# Designing a minibinder against a PemK/MazF-family toxin

A phenylalanine stands out at this site: a broad aromatic ring on a strand of the target, with a methionine and a second phenylalanine nearby on the same sheet. Around that greasy patch lie charged and polar residues, so a binder has to satisfy both kinds of surface.

The target is a type II toxin-antitoxin system toxin of the PemK/MazF family, from Enterobacterales. Many toxins of this family cut RNA.

Target sequence: MPPKKGTSKFKRGQIWNIDLSPTRGHEIRTGVKDNTRPCLILSPSNVNNIGMVFIAPITQGASDIASEEGFLVTLSGAGTKTAGKIVLNQSRFLDIKDRVSSSSPVEKVDNYIVEECLGKLNAILDLELEEED

The binder is a 93-residue helical minibinder.

Starting binder sequence: DDEDILIIIEAIIELIEILEEDKKYKKFKFKGVIEAIKEKNAEEALKLLKEIYKFSKDDKDLKGIIIIILFAFTIAFSDDESDYFKNIFKKKQ

Predicted complex (target, then binder):
């Protein structure tokens, strides 16, 4: 019998506010501000269902945006409530348990944003992408 | 951190085991990937994952999972001796 995980509420294309603090943050949690940022879920449901998500943070900060253009996907003109740029070189695969306090996503972006992110991730990893079918 | 890296590696193995057990993906060499990871042969694991990616052209869900595994794998096995992100920056210029 194959192992089954539960059905995750996290879906690819959703933006969630996720606490990006280290898994075992040091004992001064009370002295360090919460590191919660809007993040785009890039992983599909069968990944999310094991309790892990692959995410890219979204920022408007000038120091974060200093990344190369090939690592950035703008939400400008995307019709989203969330503003800024998706920072793909800060992408992470993380255990989502206890990192989200909300019961629903901020929003879901149009699929072309997800496709652009996946395409740039492939370029970052120096992978050979097949042409669109 | 080493603990975070271990969590990522264990999650990658769990994902690959789930894919290996799915009869839809029987033709892929997922067992070989698991073996390579257990032998700490990152080069072979990466090679096999790239091959699976090429063969997954018609399955967007599998393709997306493999990209995520490859990215997570590369970060997990990119230790202090590797300038992976720095080299990617240079290639993109």

The phenylalanine is the target's F93, and its neighbors are M52 and F54. In the starting model, the binder's A11 and L15 on helix 1, and I68 and A72 on helix 4, all lay against F93. Every structure and every binding outcome described here was computed, not measured. Each mutant below was built on the working design, the best one found up to that point.

## 1. E14Y + I18V

Both replacements sat on helix 1. E14 formed a salt bridge with the target's K5, while I18 only grazed the target's I50. The change swapped an acid for an aromatic ring and trimmed a greasy side chain.

The mutant ranked far worse, and the working design stayed as it was. The model could not place this binder reliably, so there are no new contacts to read. One plausible factor is the lost negative charge opposite K5, though the two replacements were not separated.

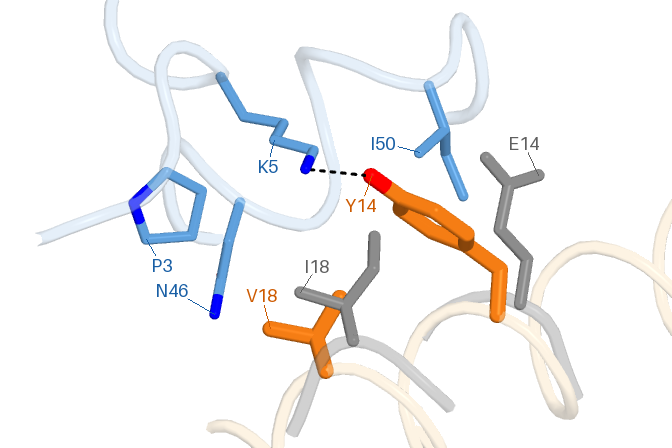
E14Y and I18V with the target's P3, K5, N46 and I50; the old side chains are gray, the new ones orange and the target's residues blue. Here and below, any dashes link polar atoms that lie close in one sampled model; a bond that most other predictions lack is treated as absent in the text.

## 2. A11L + E21R + I68S

A11 packed against the target's M52 and F93. I68, on helix 4, sat against S43, F54 and F93. E21, further along helix 1, had no lasting contact. The mutant enlarged A11, reversed the charge at E21 and put a small polar serine at 68.

This combination was strongly disfavored by the calculation and was dropped. Again the binding pose was uncertain. Serine offers little greasy surface to F54 and F93, which may have contributed, but the result belongs to all three replacements together.

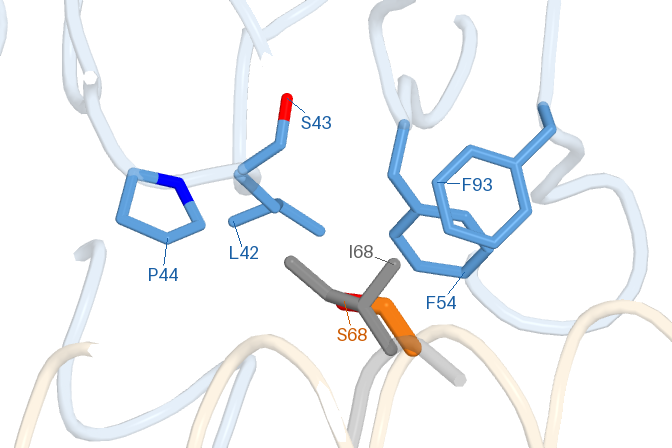
I68S with the target's L42, S43, P44, F54 and F93.

## 3. K50E + I65L

K50 on helix 3 had no steady partner on the target. I65 on helix 4 packed against the target's N46 and V47. Here a lysine became a glutamate, and an isoleucine became its isomer leucine.

Predicted binding was weaker, so neither replacement was kept. E50 now lay against the target's L129, L65 had moved its contact to P44, and the binder's F89 picked up I124. The target's tail is rich in acids, so a new negative charge near L129 was probably unwelcome, although I65L may share the blame.

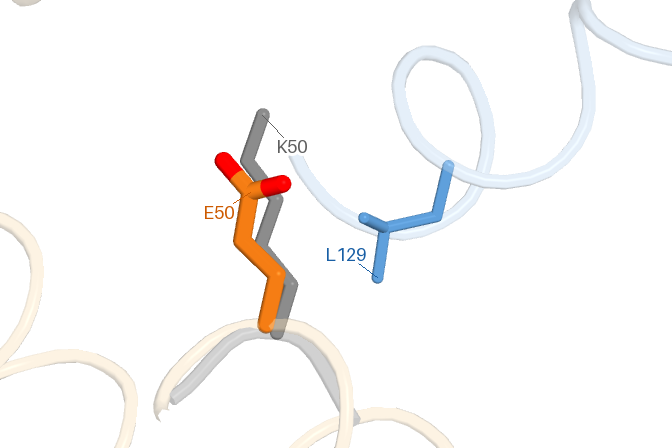
K50E with the target's L129, the old binder laid onto the new pose.

## 4. D4E + T74L

D4, near the start of helix 1, hydrogen-bonded to the target's T23. T74 on helix 4 had no steady contact. D4E lengthened an acid without changing its charge, and T74L exchanged a small polar side chain for a larger greasy one.

The mutant ranked better, and both replacements entered the working design. E4 kept the hydrogen bond to T23, L74 lightly touched the target's L125, and the whole pose shifted. Keeping the acid while adding greasy surface is a reasonable explanation, but the pair cannot be split.

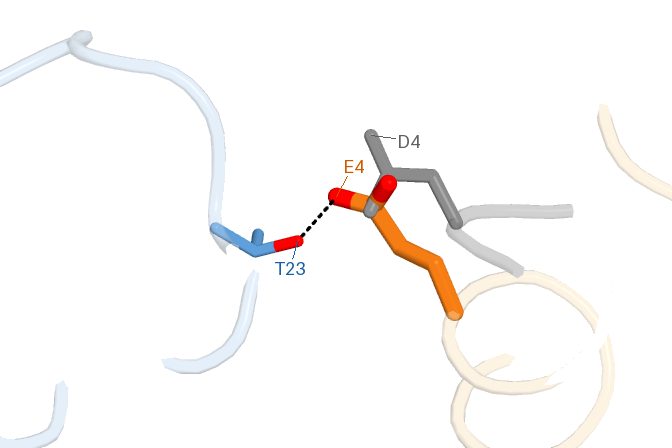
D4E with the target's T23.

## 5. Y53F + G64N + F89K

In the shifted pose, Y53 on helix 3 hydrogen-bonded to the target's N122 and D126. G64 on helix 4 made no steady contact, and F89 on helix 5 packed against the target's F71, N89 and I124. The mutant removed a hydroxyl, gave position 64 a polar side chain and turned an aromatic into a lysine.

The trio is expected to enhance affinity, and all three were carried forward. F53 packed on N122, L125 and L129, N64 reached L118, and K89 formed a salt bridge with E68 while still resting on the target's F71. Elsewhere the binder's K60 gained a salt bridge with E115, and I18 lost a contact with P2. A lysine suits an acidic neighbor such as E68, but no single replacement can claim the gain.

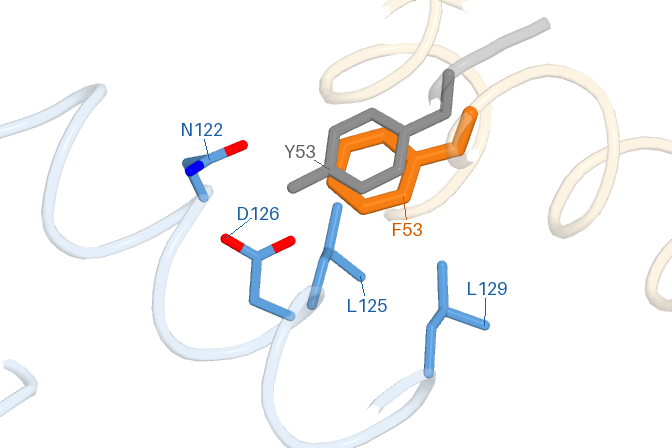
Y53F with the target's N122, L125, D126 and L129.

## 6. K91P + K92R

These two lysines sat near the end of helix 5. K91 just reached the target's E128, and K92 just reached L127. One became a proline, the other an arginine.

The calculation saw essentially no difference, and the working design was unchanged. Both faint contacts disappeared. They were probably too slight to matter much.

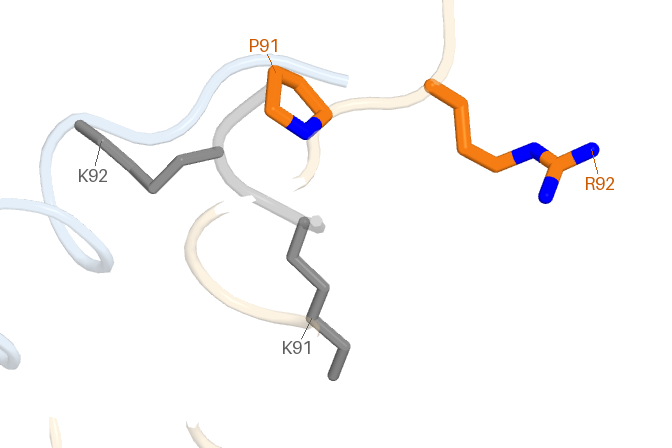
K91P and K92R, the old binder laid onto the new pose, with no target residue close enough to be drawn.

## 7. A11F + I18L + L70Y

A11 still lay against the target's M52 and F93, I18 brushed I50, and L70 on helix 4 packed on L125. All three replacements altered side chains at greasy contacts, two of them by adding an aromatic ring.

The mutant came out level with the working design, which was retained. F11 spread over V47, I50, M52 and F93, L18 settled on I50, and Y70 held on to L125. I68 also gained L118, while K89 lost its packing on the target's F71. The extra greasy contact may have been offset by that loss and by the shift in pose.

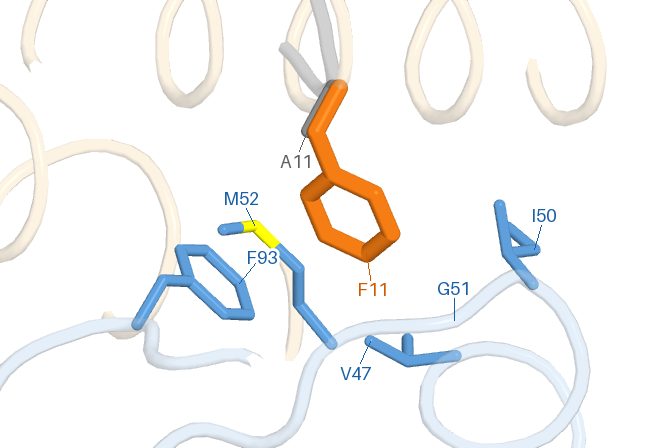
A11F with the target's V47, I50, G51, M52 and F93.

## 8. I68R + K89Q

I68 packed against the target's S43 and F54. K89 held its salt bridge with E68 and rested on the target's F71. The mutant placed a positive charge at 68 and took one away at 89.

It ranked far worse and was rejected, with no dependable pose. A charged arginine is a poor match for the greasy face of F54, which likely hurt, but losing the lysine opposite E68 could also have counted.

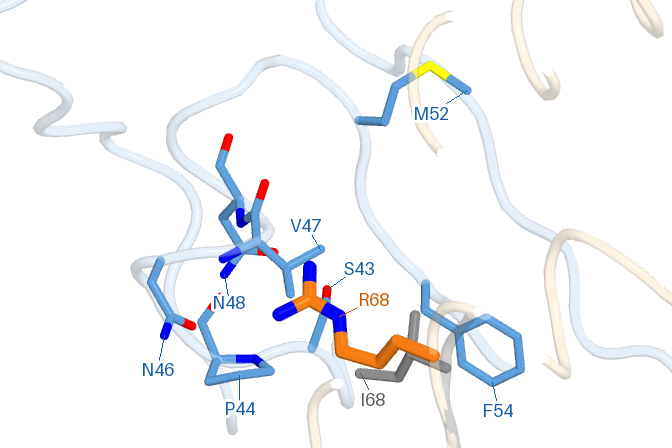
I68R with the target's S43, P44, N46, V47, N48, M52 and F54, the variant laid onto the earlier design's pose.

## 9. F85Q + K92S

F85 on helix 5 packed against the target's F71, L88, N89, L121 and I124. K92 barely met L127. The replacements put a polar amide in place of the ring and a short serine in place of the lysine.

Predicted binding was about the same, and neither was adopted. Q85 and S92 made no steady contact, and K89 no longer packed on the target's F71. Losing so much contact might have been expected to cost more; the contacts do not explain why it did not.

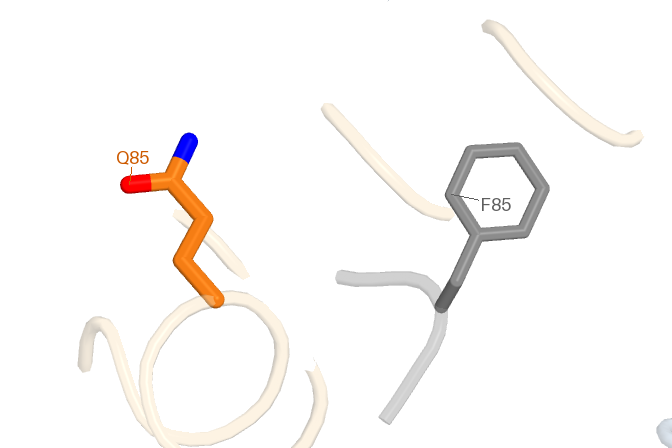
F85Q, the old binder laid onto the new pose, with no target residue close enough to be drawn.

## 10. L70V + I75Q

L70 packed on the target's L125. I75, further along helix 4, lightly touched F54, S91, R92 and F93. The mutant shortened the first side chain and made the second polar.

It is computed to be neither favorable nor unfavorable, so the working design stood. V70 kept L125, while Q75 packed on R92 and hydrogen-bonded to the backbone of F93. N64 gained a hydrogen bond to R12 and a contact with P44, but F53 lost L129 and K89 lost the target's F71. Those gains and losses may have balanced.

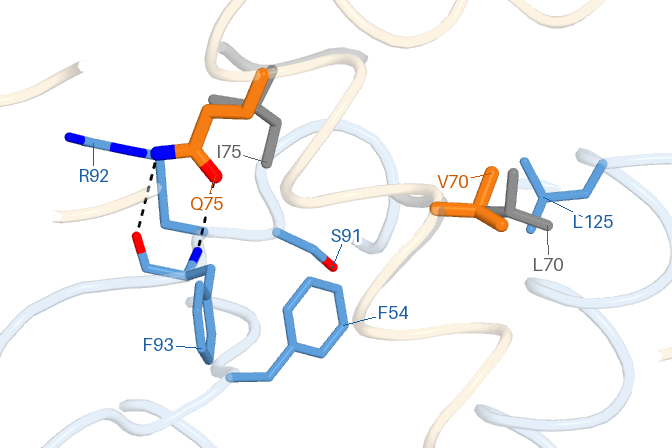
L70V and I75Q with the target's F54, S91, R92, F93 and L125.

## 11. F53K + I68D

F53 packed on the target's N122, L125 and L129, and I68 on S43 and F54. Both greasy side chains became charged, one positive and one negative.

The mutant was heavily disfavored by the calculation and went no further. Its pose could not be trusted. Charges in place of greasy contacts are the likely problem, though the two effects cannot be told apart.

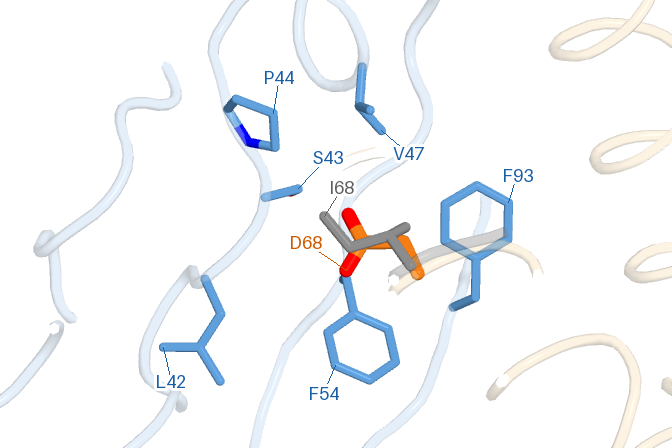
I68D with the target's L42, S43, P44, V47, F54 and F93.

## 12. A11G + E14M + F71K

A11 met the target's M52 and F93, and E14 now packed on I50. The binder's F71, on helix 4, sat among F54, L121, I124 and L125. The mutant shrank the first, removed the charge of the second and turned the third into a lysine.

This mutant is expected to reduce affinity sharply, and none of it was kept. No reliable pose emerged. A lysine among those greasy residues is a likely contributor, but nothing isolates it.

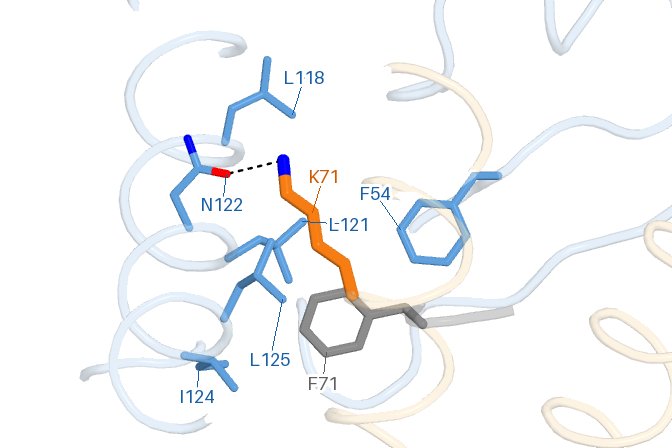
F71K with the target's F54, L118, L121, N122, I124 and L125.

## 13. E4D + I88V

E4 now formed a salt bridge with the target's R92, and I88 on helix 5 touched E128 lightly. Both replacements shortened a side chain while keeping its character.

The mutant ranked on a par with the working design and was not adopted. D4 only skimmed R24, but the neighboring E3 formed a salt bridge with that arginine. V88 lightly touched I124 and E128. The new charge pairing may have made up for the lost one.

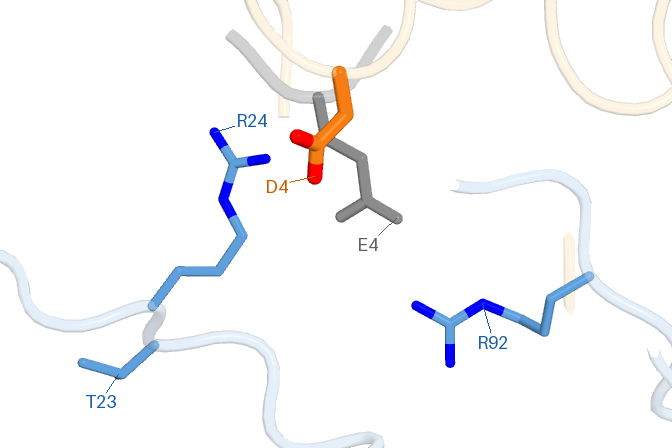
E4D with the target's T23, R24 and R92.

## 14. E4L + F85Q

E4 again began in its salt bridge with R92, and F85 in its greasy setting beside the target's F71, L88, N89, L121 and I124. This time the acid became a leucine, alongside the same glutamine at 85 as in mutant 9.

Predicted binding was far weaker, and the working design held. Neither new side chain found a steady partner, the pose moved, and contacts from F53 and K89 were lost. Since F85Q was neutral beside K92S, losing the acid at position 4 is the stronger suspect, though not a proven one.

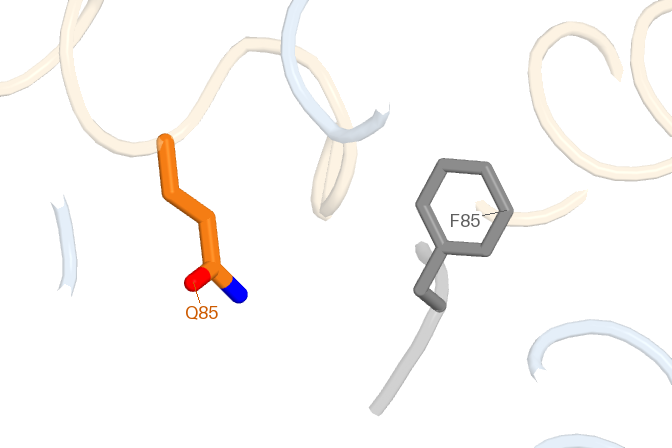
F85Q, the old binder laid onto the new pose, with no target residue close enough to be drawn.

## 15. E4D + A11D + K92R

E4 paired with R92, A11 lay on M52 and F93, and K92 brushed L127. The mutant shortened one acid, introduced another at 11 and exchanged lysine for arginine.

It is computed to be highly unfavorable and was set aside. D11 kept M52 but lost F93, D4 and R92 of the binder touched nothing steadily, and I7 came away from M52. E4D and K92R had each appeared in neutral mutants, so suspicion falls on A11D, which puts a charge against a greasy patch.

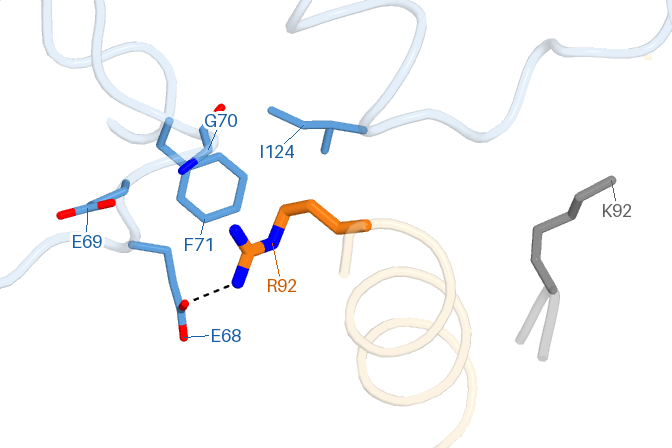
K92R with the target's E68, E69, G70, F71 and I124, the old binder laid onto the new pose.

## 16. K54R + I75Q

K54 on helix 3 had no steady contact, and I75 lightly touched the target's F54, S91, R92 and F93. The mutant kept the positive charge at 54 and brought back the glutamine at 75 from mutant 10.

It ranked better, and both replacements joined the working design. R54 lightly touched L129, and Q75 hydrogen-bonded to the backbone of F93, while K89 lost its packing on the target's F71. The polar glutamine probably helped, but I75Q had been neutral beside L70V, so K54R may matter too.

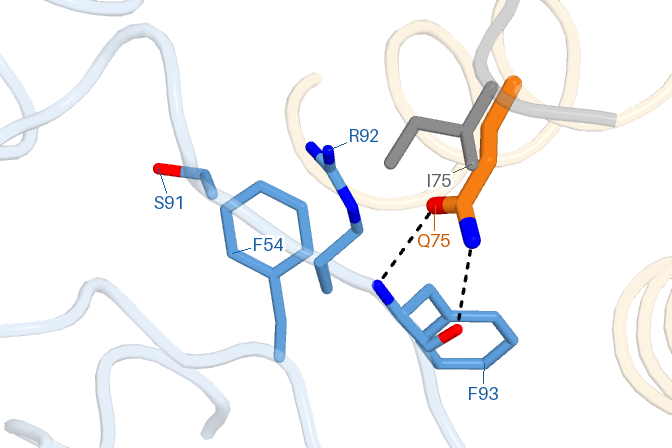
I75Q with the target's F54, S91, R92 and F93.

## The final design

The last working design was the best overall, and it ranked far better than the starting binder. It carries D4E, Y53F, K54R, G64N, T74L, I75Q and F89K.

Final binder sequence: DDEEILIIIEAIIELIEILEEDKKYKKFKFKGVIEAIKEKNAEEALKLLKEIFRFSKDDKDLKNIIIIILFAFLQAFSDDESDYFKNIKKKKQ

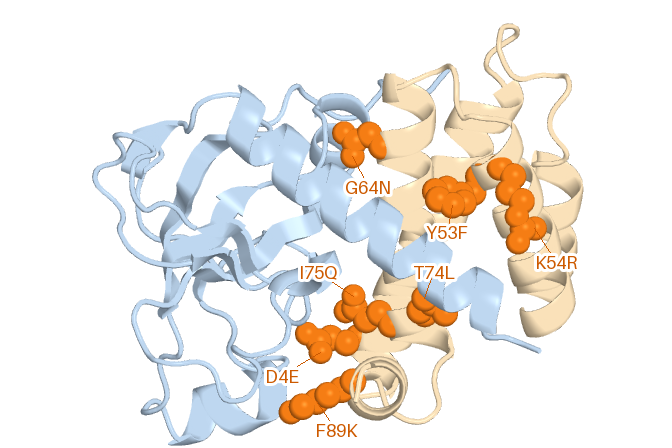
The whole final complex, target pale blue and binder pale orange, with the side chains that differ from the start as orange spheres.

## What this target wants from a binder

The predictions favor a greasy core facing F93, F54 and M52. Helix 1 supplies I7, I8, A11 and L15, and helix 4 supplies I68, F71 and A72. Position 68 looks least forgiving: serine, arginine and aspartate all appeared in mutants that ranked far worse, always with other changes. Position 11 tolerated phenylalanine as well as alanine, while aspartate there is suspect. Lysine in place of the binder's F71 is best avoided too.

A second greasy contact forms around the target's L125 and L129, where F53 and L70 do the work. An aromatic suits position 53, and leucine, valine and tyrosine were all compatible with position 70.

Around these patches, the predictions favor matched polarity. An acid belongs at position 4, near the target's arginines; in the final model, E4 pairs with R99. Asparagine at 64 can reach R12, and glutamine at 75 can bond to the backbone of F93. Near the acidic tail, a lysine at 50 looks safer than a glutamate. Above all, the predictions advise against placing charges on the greasy patch, and against crediting any one replacement when several arrived together.